The target was a Paenibacillus protein containing a regulator of ribonuclease activity B domain. The binding site lay mainly across its tyrosine-rich β-strands, with neighboring loops and helical residues at the edges.

The target sequence was: MTKYLLIVCLLSLLIGCNNTKENQSVVNVTNNKMILEQYFYSSNEEDLRELSERLKKDGYGINDFKSYELRGETEWYFYSSKEVTEDEINQEDIKSENYAKEYNVGYDGHGFPLE

The starting binder, a 126-residue nanobody, was: QVQLVESGGGLVQAGGSLRLSCAVSGRTFSIFAAGWFRQAPGKEREFVATIKWSSGRTLYADSVKGRFTISRDTAKNMVFLQMNSLKIEDTALYYCAVSQGPGPYFPGGDEDYAYWGQGTQVTVSS

Every structure and outcome below was computed from predicted complexes, and none was measured. Numbering runs sequentially along each chain rather than following an antibody scheme. Each mutant was built on the best design so far, called the template.

At the outset, the binder's CDR1 rested F32 against target Y39. In CDR2, K52 formed a salt bridge with target D108 and S55 hydrogen-bonded to it, while R57 lay against target Y41 and paired with E75 and D108. CDR3 set P102, Y105 and F106 among the target's tyrosines, with F106 also reaching target L70.

The first mutant combined F29W, S30N and R57P, and its predicted binding was a loss relative to the template. In CDR1, W29 gained contact with target F112, and N30 settled against target G111. Proline at 57, however, kept none of the arginine's contacts. The missing salt bridges were a plausible cause, although the three changes could not be separated.

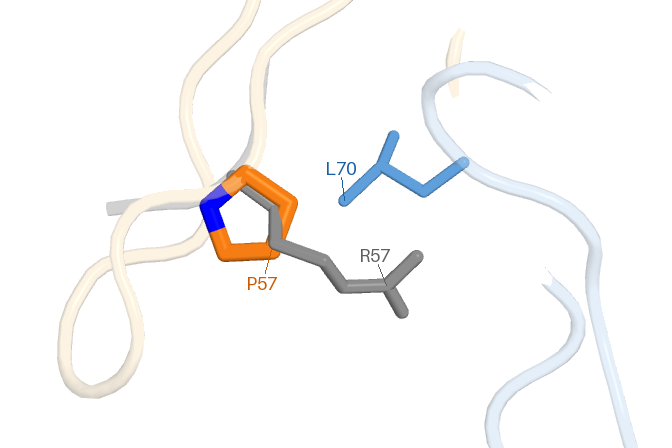
R57P near target L70, with the old binder laid onto the new pose; in the close-ups, old side chains are gray, new ones orange and target residues blue. Here and below, any dashes link polar atoms that lie close in one sampled model; a bond that most other predictions lack is treated as absent in the text.

For the binder carrying R57H, the predicted association was strongly disfavored relative to the template. No reliable docked arrangement emerged. Histidine is shorter than arginine and mostly uncharged at neutral pH, so it probably could not span the target's E75 and D108.

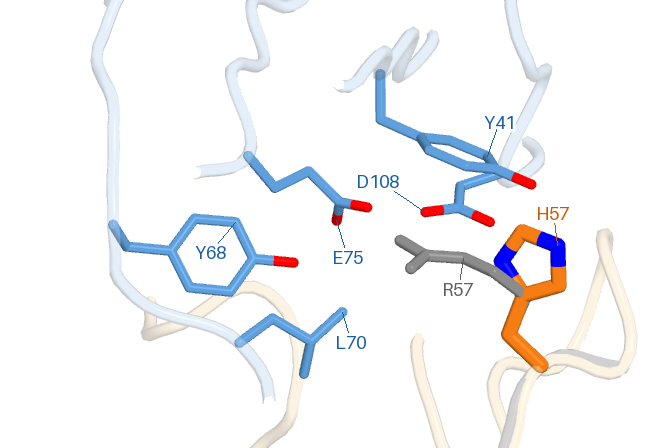
R57H laid onto the earlier pose, with target Y41, E75 and D108.

Together, the CDR3 changes P104V, Y105L and G109Y seemed to hurt predicted binding badly. The complex could not be modeled with confidence. Of the original residues, only Y105 had engaged the target steadily, nestling among Y39, Y41, Y68 and Y77 and hydrogen-bonding to D108. Replacing a proline and a glycine might also have reshaped the loop, so the cause remained open.

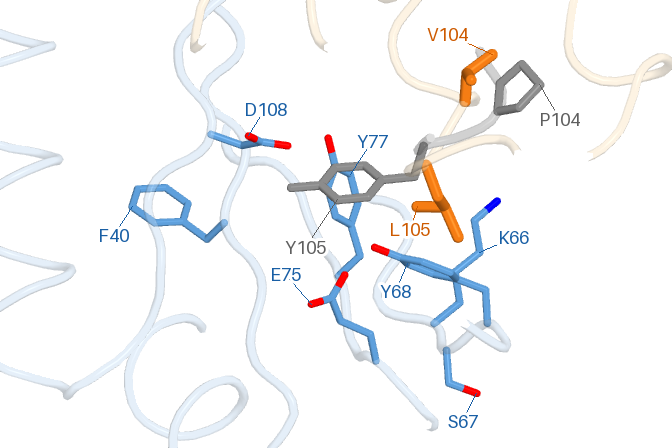
Y105L and P104V near target Y68, Y77 and D108.

S55N was a large predicted loss for binding. The serine had hydrogen-bonded to target D108, and with asparagine the binder had no dependable placement. Asparagine can also donate hydrogen bonds, which suggested that the size and geometry of the donor mattered here.

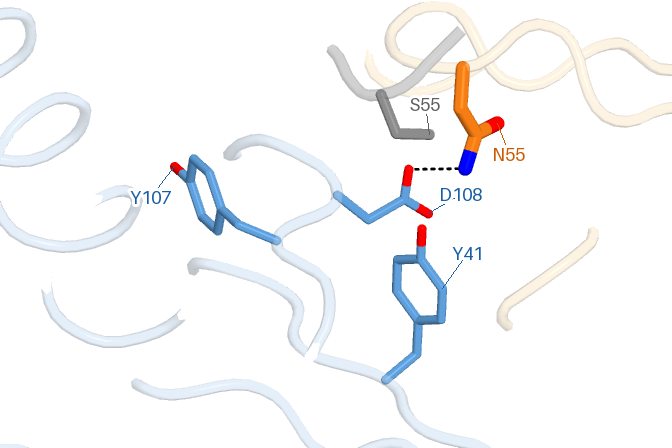
S55N beside target Y41, Y107 and D108.

Modeled next was R57S, which appeared to impair binding severely. Again the docking was uncertain. Serine has neither the charge to pair with the target's E75 and D108 nor the length to lie along its Y41.

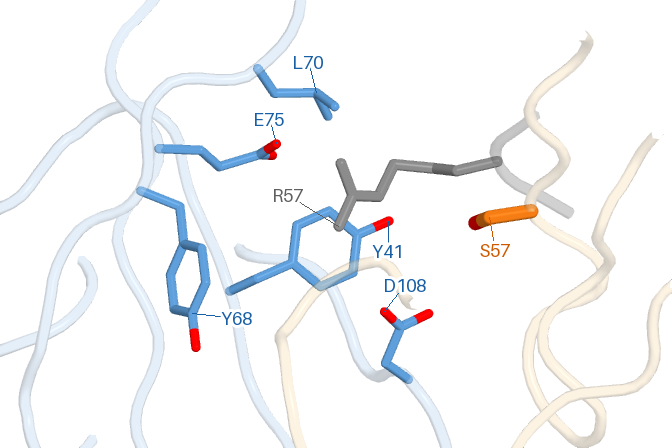
R57S with target Y41, E75 and D108.

The S55P mutant was predicted to be a far worse binder than the template. It yielded no trustworthy complex. Proline removes the hydroxyl that bonded to target D108 and restricts the backbone, and either could have disturbed this CDR2 turn.

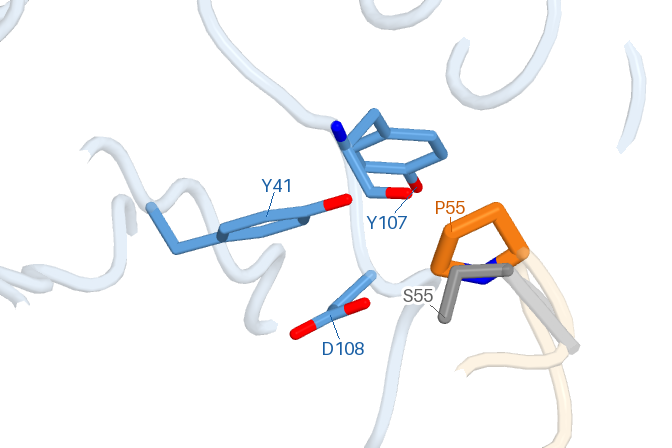
S55P laid onto the earlier pose, with target Y107 and D108.

Combining S30N, S54D and R57K gave a large loss in predicted binding relative to the template. Its placement was unresolved. Lysine preserved the charge at 57 but lacked arginine's broad, flat hydrogen-bonding group. Meanwhile, D54 introduced a negative charge where serine had grazed the target's acidic E97 and D108. Repulsion was possible, so this was no clean test of lysine.

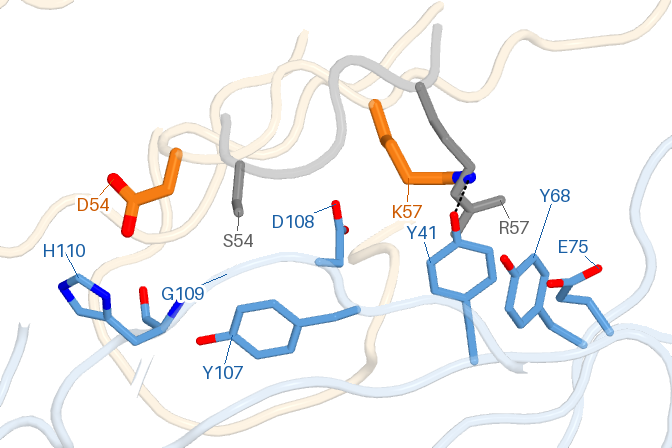
R57K and S54D near target E75, Y107 and D108.

With S54A, R57G and Y105E, the modeled association was heavily disfavored against the template. No convincing complex formed in the prediction. Glycine removed the side chain that made the salt bridges, while glutamate replaced a ring that had sat among target tyrosines and beside acidic D108. Either could have been costly, and the alanine's part was unknown.

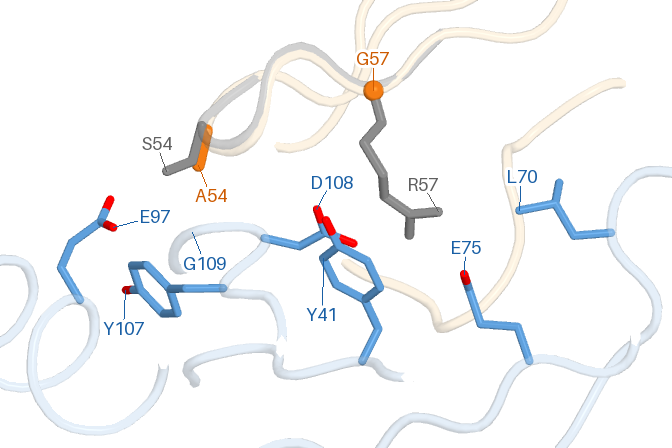
S54A and R57G laid onto the earlier pose, near target E75, E97 and D108.

The F29Y change seemed to do essentially nothing to predicted binding. Binder F29 had no consistent partner, whereas the tyrosine leaned on target F112. An added contact thus did not necessarily make a better design, and the starting sequence remained the template.

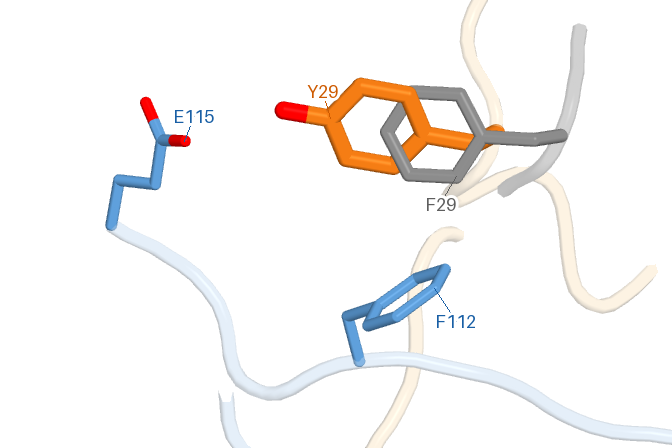
F29Y with target F112 and E115.

The CDR3 combination P102F, Y105P and G108R was a large predicted gain for binding, and became the template. P102 had lain on target Y39 and Y79, whereas F102 reached target P113 and L114, a nonpolar patch suited to a phenyl ring. P105 kept contact with target Y68 and Y77 but gave up the tyrosine's other partners, including D108. Binder R108 made no lasting contact in this model.

Far along the chain, the unchanged binder F29 now packed against target M34, E86 and I89, suggesting that the nanobody had settled differently. No single change could be credited, but tyrosine at 105 was evidently dispensable in this setting.

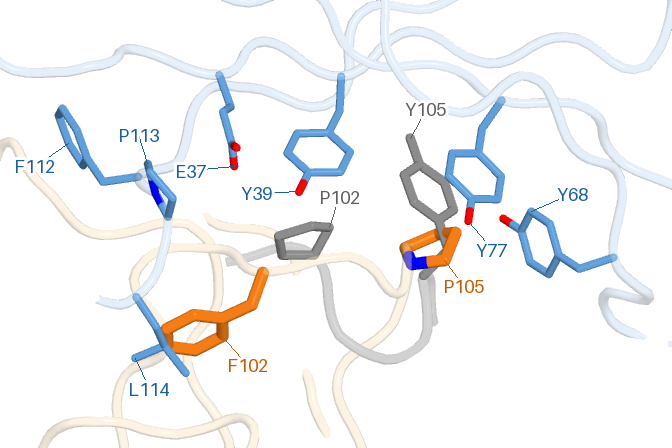
P102F and Y105P with target Y68, Y77, P113 and L114.

Modeled on this new template, F32M appeared to impair binding. The CDR1 phenylalanine had touched target Y39 and G111, and methionine retained only Y39. Binder F102 also traded target L114 for Y79. A flat ring probably fitted against the exposed backbone of a glycine better than a flexible chain did.

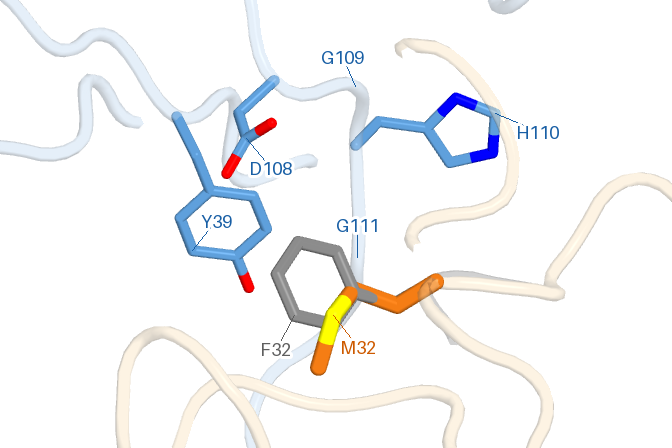
F32M with target Y39 and G111.

The F32L mutant was predicted to bind far worse than the template. Leucine likewise held target Y39 and lost G111. Although binder F102 picked up target Y39, binder F29 came away from M34, E86 and I89. Taken with methionine, this implied that hydrophobicity alone was insufficient at 32, and that the ring helped position CDR1.

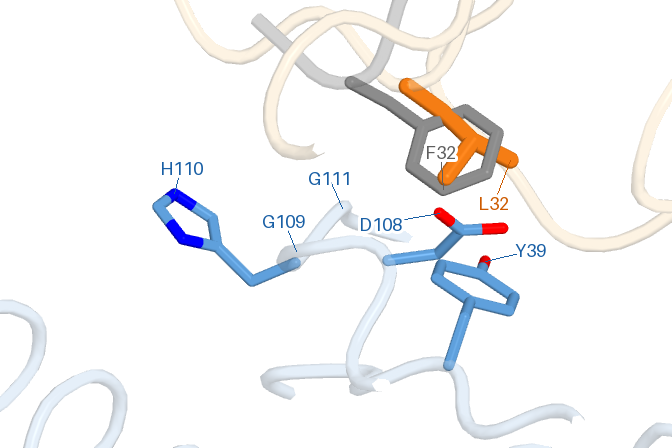
F32L with target Y39 and G111.

For R57N, the result was a large loss in predicted binding relative to the template. The binder could no longer be docked with confidence. A short, neutral amide could not reproduce the salt bridges to target E75 and D108, so the remodeled CDR3 had apparently not relieved the dependence on arginine.

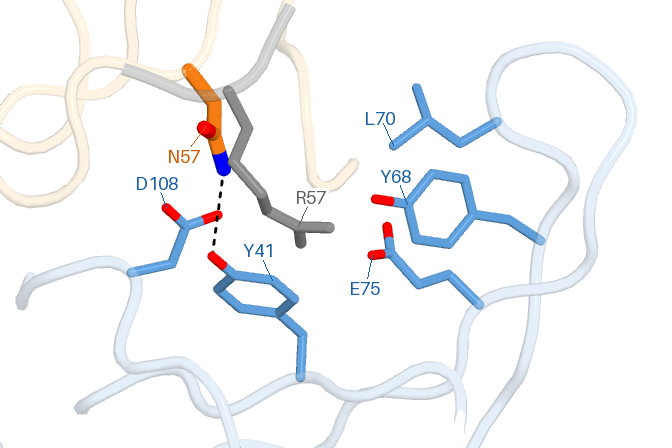
R57N with target Y41, E75 and D108.

For the binder carrying K52I, the predicted association was favored over the template, and the change was carried forward. Isoleucine still packed against target D108, but the lysine's salt bridge was gone. The contacts alone did not explain the gain. Perhaps D108, already served by binder S55 and R57, offered too little to repay the cost of stripping water from another charged group.

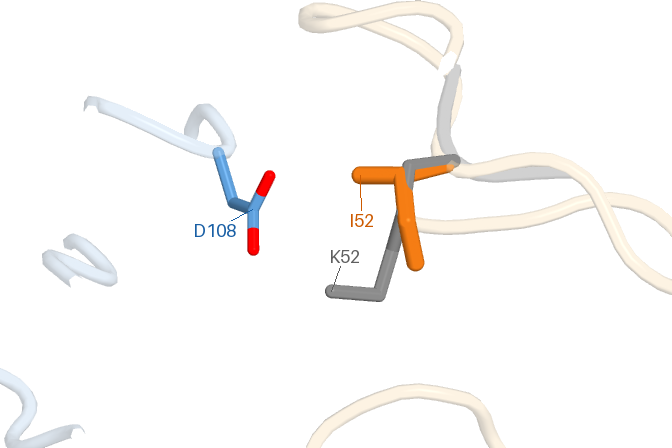
K52I beside target D108.

The G101L change seemed to hurt predicted binding severely. This CDR3 glycine had skimmed target Y39, G111 and F112, while leucine found no stable partner. Binder Q100 gained contact with target L114, but binder F29 lost target E86 and I89 along with its backbone hydrogen bond to H110. A bulky side chain probably left the loops unable to lie as close.

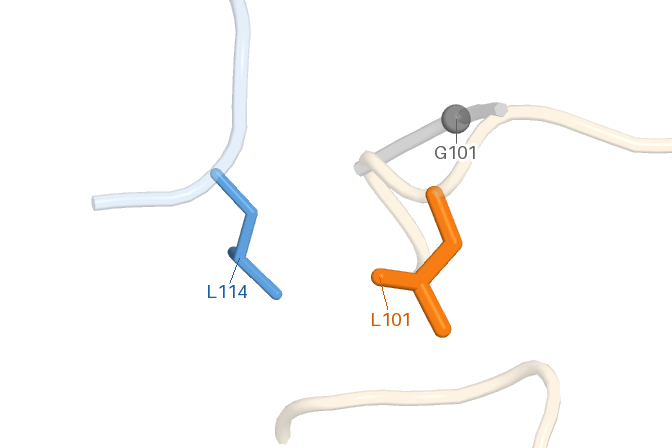
G101L near target L114, with the old binder laid onto the new pose.

P104S was a predicted gain for binding, and the mutant became the template. The residue itself did little directly: proline had brushed target Y77, and serine brushed Y39. The new packing appeared elsewhere, with binder F32 on target G109 and binder L59 on target L70. Releasing proline's backbone constraint may have let the surrounding loops seat more snugly.

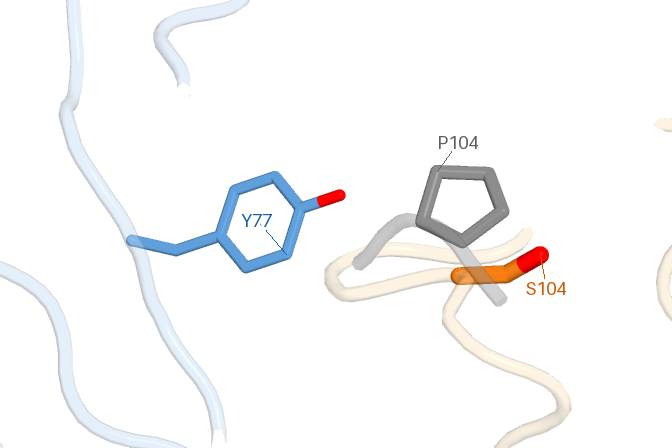
P104S near target Y77.

A mutant combining S55G, Q100L and P105L appeared in the model to impair binding greatly. G55 lost the serine's hold on target D108. L100 preserved the backbone hydrogen bond to target F112, while L105 kept target Y68 but lost Y77. Binder F102 moved off target L114 and onto Y39 and Y77, binder G103 lost its backbone bond to Y39, and binder F32 left G109. The missing hydroxyl fitted the earlier results at 55, but the rearranged CDR3 was an equally reasonable suspect.

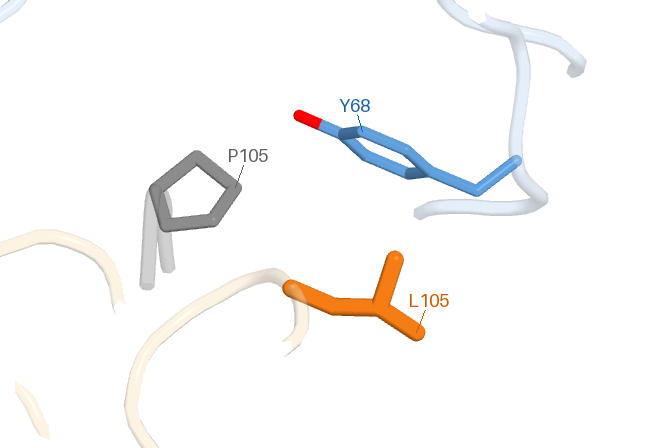
P105L near target Y68, with the old binder laid onto the new pose.

The best design overall was therefore the template carrying K52I, P102F, P104S, Y105P and G108R. It had a confidently modeled interface and was predicted to bind far better than the start.

Its sequence was: QVQLVESGGGLVQAGGSLRLSCAVSGRTFSIFAAGWFRQAPGKEREFVATIIWSSGRTLYADSVKGRFTISRDTAKNMVFLQMNSLKIEDTALYYCAVSQGFGSPFPRGDEDYAYWGQGTQVTVSS

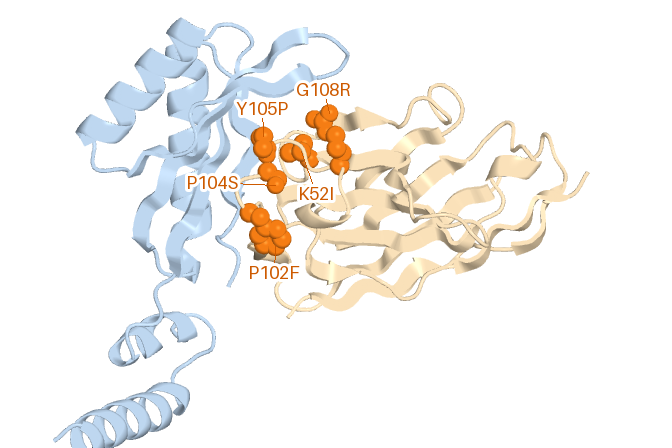
The final complex, with the target pale blue, the binder pale orange and side chains that differ from the start as orange spheres.

For this target, the predictions favored a precise polar grip from CDR2. Binder R57 supplied a long, positive side chain to the target's E75 and D108, and S55 supplied a small hydroxyl to D108. Every mutant that replaced either fared worse. At binder position 52, nonpolar isoleucine was preferred to a further positive charge.

Around that grip, the models favored rings and close backbone contact. Binder F32 covered target Y39 and the stretch from D108 to H110, while F29 met target E86, I89 and F112. In CDR3, F102 lay on target P113 and L114, P105 on Y68 and Y77, and F106 on Y68 and L70. Binder R108 also hydrogen-bonded to the backbone of target E69 in the final model, although 102, 105 and 108 were supported only as a set. Glycine at 101 and serine at 104 suited a loop whose backbone bonded to the target through Q100 and G103.

The predictions argued against shortening or neutralizing binder R57, replacing S55, exchanging the ring at 32 for methionine or leucine, and adding bulk at 101.